Designing a nanobody against an Aquimarina TlpA family protein

Target, a TlpA family protein disulfide reductase from Aquimarina: MKIKFLPYVLFLVTFLSNAQTNNTALKVGDEFPYFELETIDGHTVTSDDIRGKLVFFNLWFIHCKPCIDELPELNTLKDHYEDDVIFISATFENESDVKQFLLHTKFNFEYIATDAGPFLKNQIGNISYPKNFIIDYDGTIKAIKGGLPVKTVTTLDNKIVKKKSDYTYFARYLDDLINY

Starting nanobody (both chains numbered sequentially): QVQLVESGGGLVQTGGSLRLSCAASGRTDDIYVMGWFRQAPGKEREFVSSIKFSIDLTFYANSVKGRFTISRDNAKNTVYLQMNSLKAEDTAVYYCAAAIEKISGFYPESEYAYWGQGTQVTVSS

Computed backbone of the complex, before any changes:
Amino acid sequence: MKIKFLPYVLFLVTFLSNAQTNNTALKVGDEFPYFELETIDGHTVTSDDIRGKLVFFNLWFIHCKPCIDELPELNTLKDHYEDDVIFISATFENESDVKQFLLHTKFNFEYIATDAGPFLKNQIGNISYPKNFIIDYDGTIKAIKGGLPVKTVTTLDNKIVKKKSDYTYFARYLDDLINY
Amino acid sequence: QVQLVESGGGLVQTGGSLRLSCAASGRTDDIYVMGWFRQAPGKEREFVSSIKFSIDLTFYANSVKGRFTISRDNAKNTVYLQMNSLKAEDTAVYYCAAAIEKISGFYPESEYAYWGQGTQVTVSS
């Protein structure tokens, strides 16, 4: 009867958290990256705070004209969905500059995160602005959208003009998720 | 009008826990947010935590995040503050407050129209 002595050598597999920049662009179906962000009022919002909830996550900066041009429609979207959806924005701009900007610009989101440069660089990666993520109840990305599209319309007096889409461009993705 | 009554304060050693309660009565249907503030001797009153009632959205001061948890019981119009890993710097009078005006985002102290009388929390070594 041979008793085999099992080697008790603990193979320490250290999971080194490599500081690699994620070069793979986020896509629909991916889990939205973990975040821990400082908000405009000096508070912190984290992935845990939004667990199990629908989220509209906006990326912007102060001198981004299309970001600023869409804010009225984002405010309207927020007003329609505030009882069902969490609205978060993040910018690399510092708290002081954002506070100064918001003295003259309405932005009604629950969380306006500032100083988010490291998150944007390391977790989001290289993107064009604005960028809007719609995040499902399970934390997966349902939609990734840029700014509101501009469309060409013909007026009643037969002039051709460009008209920006309204908040309903985003609302259809939220409605699909809320109703299911 | 809204009336707020805090309870659950007391003396606890460093590393201990306390659970504060705030019972709201009166016109409680008008409440959008309830929150906790604290004031240590010789210091200004500071925000601790709040909860927006529509989707139970929570906010925390950085000094308490990860240690304190706010929650509510919808049936009783009661908000709780579970305080864990208490430190000497948590020693203060804790106030419950309620806001009845709907605003976007975080509710600064000036938005809270109704206040409780406060409950003392003392953390000793």

All structures and binding outcomes here were computed, and none was measured in an experiment.

1. Upon the swaps Ile55Val, Gly105Ser and Phe106Ser, the complex was predicted to form less readily. In CDR2, Ile55 had rested on target Asp83 and made a backbone hydrogen bond to target Lys53. In CDR3, Gly105 had grazed the target and Phe106 had covered its Asp41 and His43. The variant could not be placed reliably; lost nonpolar surface may have contributed, but no swap could be singled out.

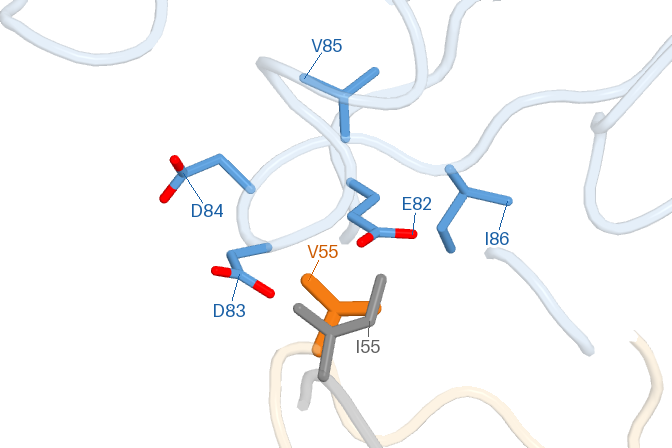
Ile55Val beside target residues Glu82 to Ile86, with the old side chain gray, the new one orange and the target's residues blue. In every panel, a dashed line is a polar contact in that particular model; the description keeps to bonds found in a majority of the models.

2. The predicted affinity of the Ser104Thr, Phe106Tyr variant came out about even with the starting design, still the best design so far. Thr104 lay against target Asn108 as serine had. Tyr106 added a hydrogen bond to target His43 but left Asp41, and binder Ile55 reached target Ile86. These changes brought no net benefit, and neither swap was kept.

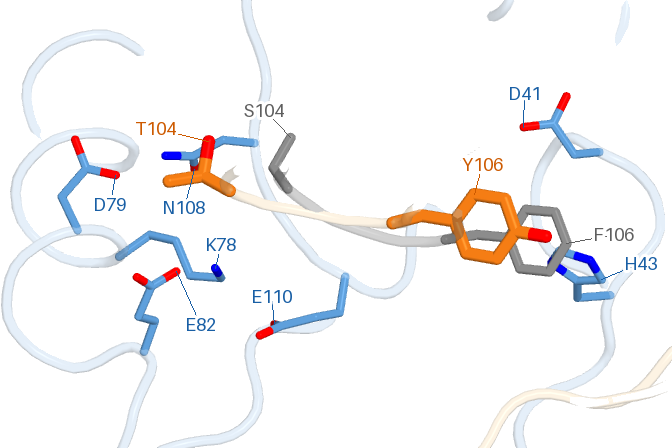
Phe106Tyr and Ser104Thr with target Asp41, His43 and Asn108.

3. I'd call Gly105Pro a predicted loser for binding the target. Glycine had only brushed the target loop from Asn108 to Glu110, yet proline left the binder without a dependable position. Its ring restricts the backbone and removes an amide hydrogen, which may have distorted CDR3.

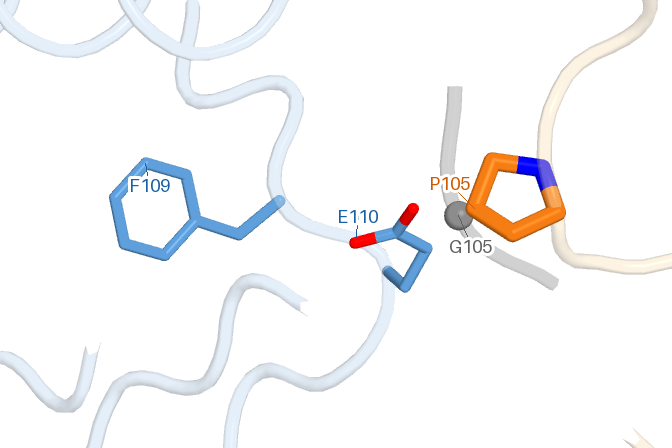
Gly105Pro near target Phe109 and Glu110.

4. With Ser104Asn and Tyr107Phe, the modelled association seemed to improve. Asn104 touched target Asn108 more lightly than serine had. Tyr107 had lacked a steady partner, whereas Phe107 settled against target His43, displacing binder Phe106 in that role. Binder Asp56 lost its backbone hydrogen bond to target Lys53, but binder Tyr32 and Lys52 gained hydrogen bonds at target Glu82, with Lys52 also forming a salt bridge. The gain may have come from this wider rearrangement, and both swaps were carried forward.

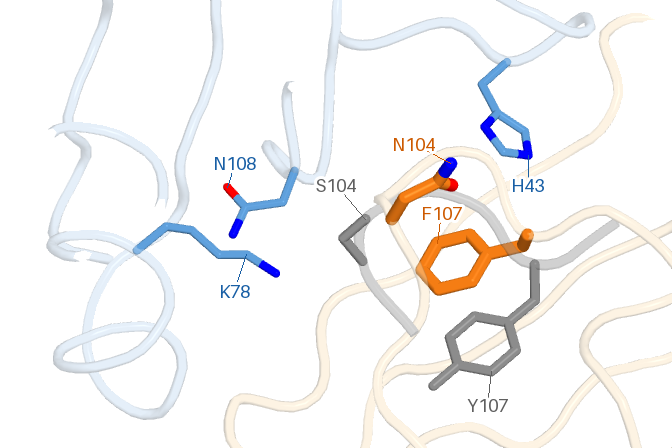
Ser104Asn and Tyr107Phe with target His43, Lys78 and Asn108.

5. For Phe59Glu with Phe106Lys, the model expected binding to fall sharply from the best design so far. Phe106 no longer had a steady contact, but Phe59, in CDR2, had lain across target Glu110 and Tyr111. No trustworthy complex emerged. Glutamate at 59 would both remove the ring and bring negative charge toward target Glu110.

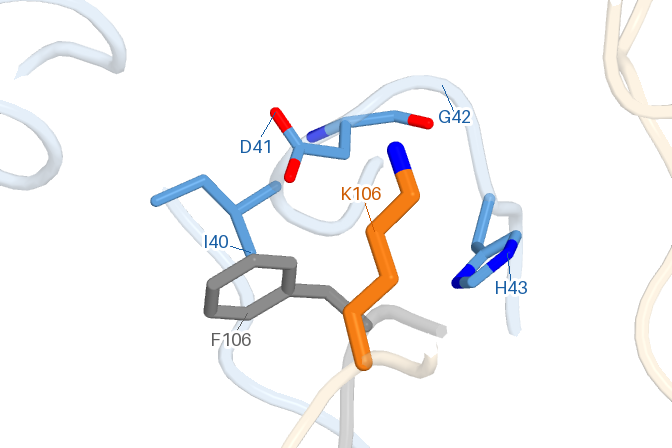
Phe106Lys, laid onto the earlier design's pose, near target Asp41 and His43.

6. Upon Phe59Ile and Phe106Met, the complex was predicted to form far less readily. Both replacements were nonpolar, yet the binder again could not be positioned with confidence. Unwanted charge could not explain this result, which pointed toward the loss of the Phe59 ring from target Glu110 and Tyr111, although the second swap clouded the comparison.

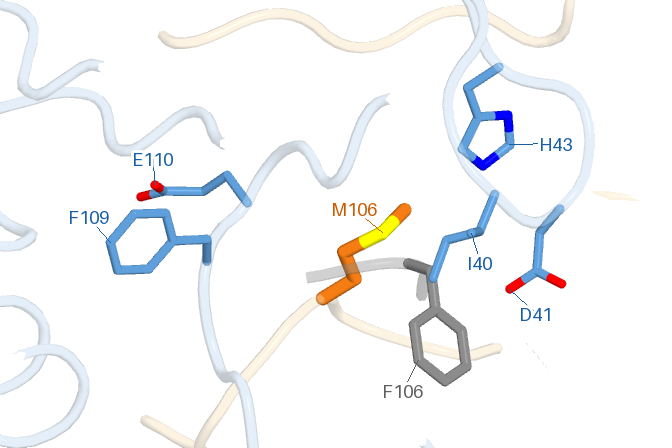
Phe106Met near target Asp41, His43 and Glu110.

7. The computed affinity of the Phe59Leu variant came out far behind the best design so far. This round isolated position 59, and even leucine gave no reliable complex. The target's Glu110 and Tyr111 apparently needed a broad, flat ring rather than just a greasy side chain. That loss alone could have accounted for the previous two rounds.

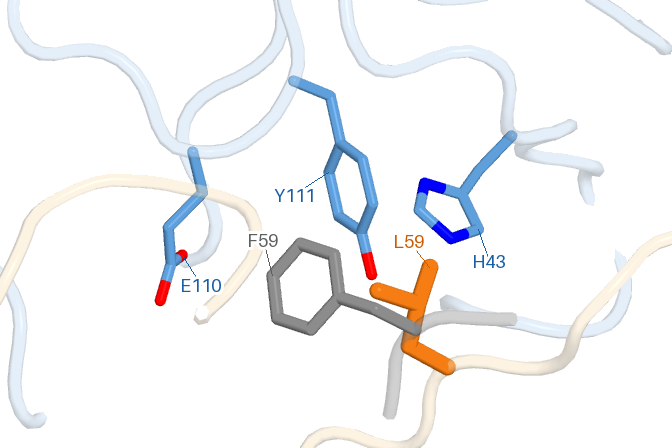
Phe59Leu beside target Glu110 and Tyr111.

8. I'd call Lys52Asp with Leu57Asn a heavy loser for predicted binding. In CDR2, Lys52 had formed salt bridges with target Glu82 and Glu110, despite the nearby positive charge of target Lys78. Leu57 had nestled against target Ile86, Glu110 and Tyr111. The variant's position was uncertain, and either swap offered an explanation: aspartate would repel the glutamates, while asparagine would put a polar group against nonpolar surface.

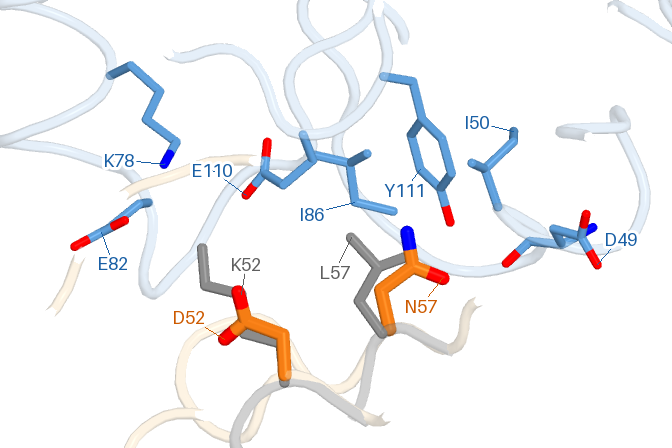
Leu57Asn and Lys52Asp, laid onto the earlier design's pose, with target Glu82, Ile86, Glu110 and Tyr111.

9. With Gly105Asn, the predicted association seemed to strengthen. Glycine had made no lasting contact in the best design so far, whereas asparagine formed a hydrogen bond to Asp41 in a target loop. An amide can donate to a carboxylate while leaving the backbone freer than proline does. This lone swap earned the credit, probably through that bond, and was carried forward.

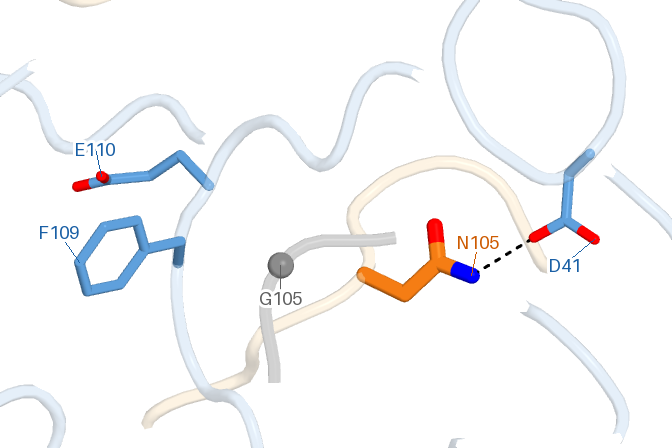
Gly105Asn with target Asp41, Phe109 and Glu110.

10. For Leu57Ala with Asn104Lys, the model expected binding to drop steeply. Alanine still touched target Ile86 but lost leucine's reach to Glu110 and Tyr111. Lys104 gave up asparagine's contact with target Asn108 and came close to target Lys106, a like charge. Both changes looked costly, and a regained backbone hydrogen bond from binder Ile55 to target Lys53 did not compensate.

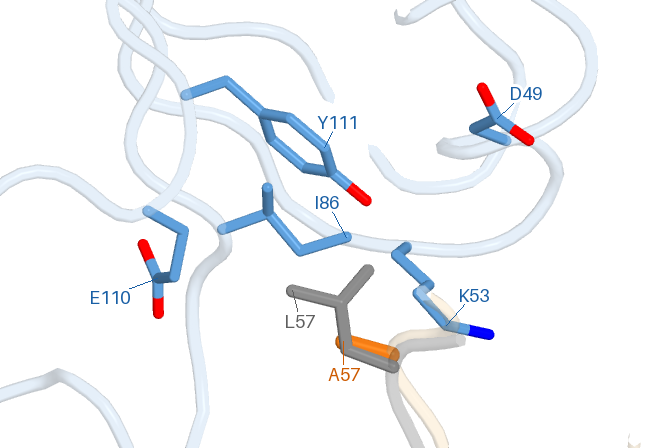
Leu57Ala facing target Ile86, Glu110 and Tyr111.

11. Upon Ile55Tyr, the modelled complex formed much less readily. Isoleucine had fitted against Asp83 and Asp84 in a target loop, and with tyrosine no convincing arrangement was found. The longer, rigid ring may have crowded that loop. Smaller valine had also fared poorly here, though only alongside other swaps.

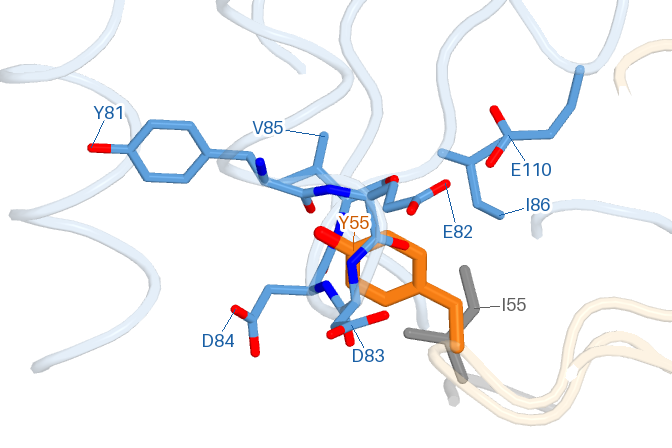
Ile55Tyr, laid onto the earlier design's pose, near target Asp83 and Asp84.

12. The predicted affinity of the Tyr32Leu, Leu57Ser, Phe107Met variant fell well short of the best design so far. Tyr32, in CDR1, had hydrogen-bonded to target Glu82, Leu57 had covered target Ile86, Glu110 and Tyr111, and Phe107 had leaned on target His43. With all three changed, the binder had no reliable placement. Serine seemed too small and polar for position 57, but the blame could not be divided.

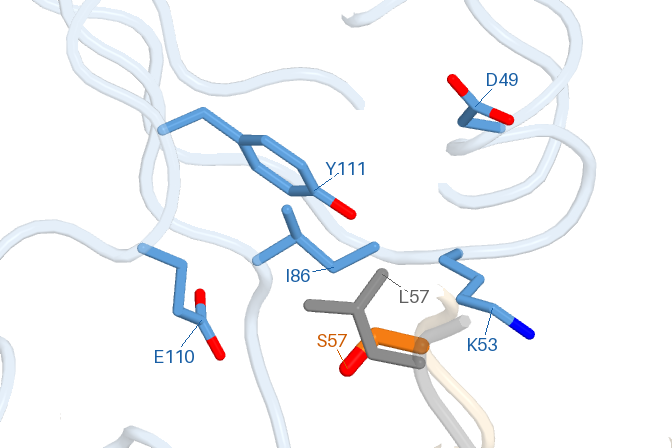
Leu57Ser near target Ile86, Glu110 and Tyr111.

13. I'd call Tyr32Arg, Thr58Leu and Lys102Arg together a winner for predicted binding. Arg32 lost tyrosine's hold on target Glu82, and Leu58 only skimmed target Tyr111, where Thr58 had made a backbone hydrogen bond. In CDR3, however, Arg102 kept lysine's salt bridge to target Glu82 and added another to Asp79 on a target helix. Arginine's broad charged group suits neighboring carboxylates, making this the likeliest source of the gain, though it was never tested alone. All three swaps were carried forward.

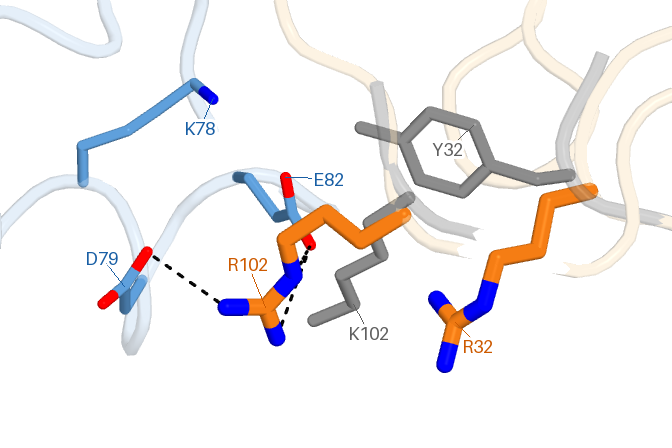
Lys102Arg and Tyr32Arg with target Lys78, Asp79 and Glu82.

14. With Leu57Phe, Arg102Asn and Phe107Val, the computed association seemed to deteriorate badly. Leu57 had by now sat against target Lys53, Ile86 and Glu110, and the variant yielded no dependable structure. Phenylalanine may have been too bulky there, neutral asparagine could not replace arginine's salt bridges, and valine offered target His43 less surface than a ring. Any of these could have mattered.

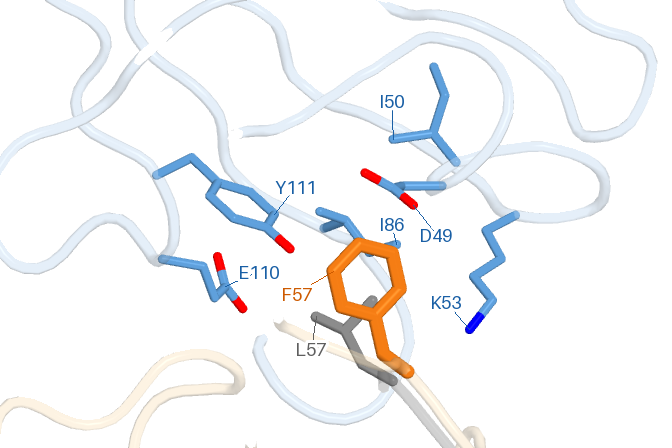
Leu57Phe near target Lys53, Ile86 and Glu110.

15. For Ser54Val, Leu57Ile and Phe107Lys, the model expected binding to fall. Val54, in CDR2, lost serine's hydrogen bond to target Asp83, and Lys107 did not hold target His43. Ile57 retained target Ile86 and Glu110 while trading Lys53 for Tyr111. Binder Lys52 also lost its hydrogen bond to the target Glu82 backbone. New contacts from binder Phe47 and Phe106, to target His43 and Asp41 respectively, apparently could not offset these losses.

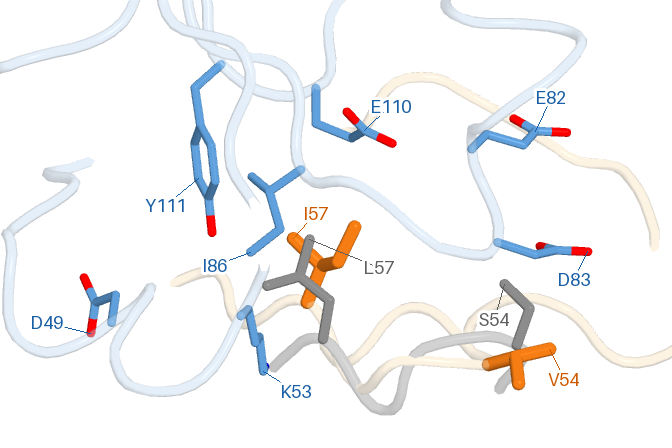
Leu57Ile and Ser54Val with target Lys53, Asp83, Ile86 and Glu110.

The best design overall came from round 13 and carried Tyr32Arg, Thr58Leu, Lys102Arg, Ser104Asn, Gly105Asn and Tyr107Phe. It was predicted to bind far better than the start, with moderate confidence in its interface.

Final nanobody: QVQLVESGGGLVQTGGSLRLSCAASGRTDDIRVMGWFRQAPGKEREFVSSIKFSIDLLFYANSVKGRFTISRDNAKNTVYLQMNSLKAEDTAVYYCAAAIERINNFFPESEYAYWGQGTQVTVSS

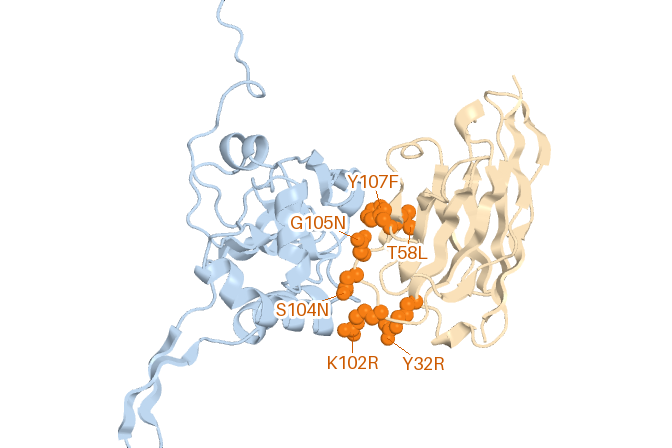
The whole final complex, with the target pale blue, the binder pale orange and side chains that differ from the start as orange spheres.

The predictions favored a nonpolar CDR2 core surrounded by partners for the target's acidic residues. Binder Phe59 against target Glu110 and Tyr111 was the clearest requirement. Beside it, medium-sized aliphatic side chains suited binder positions 55 and 57, although Leu57 was never changed alone. In CDR3, Phe107 supplied a ring for target His43.

Around that core, the predictions favored positive binder residues, with Lys52 facing target Glu82 and Glu110 and Arg102 facing target Asp79 and Glu82. Small polar binder residues supplied hydrogen bonds: Ser54 to target Asp83, Asn105 to target Asp41 and, in the final model, Asn104 to target Lys78. Framework Asn62 and Lys65 held the target's Gly42 to Thr44 strand and Asp49, but were never varied.

The clearest things to avoid in the binder were losing the ring at 59, tyrosine at 55 and proline at 105. With less certainty, because they came with other swaps, the predictions also disfavored negative charge at 52, small, polar or bulky residues at 57, losing the charge at 102, lysine at 104 and nonaromatic residues at 107.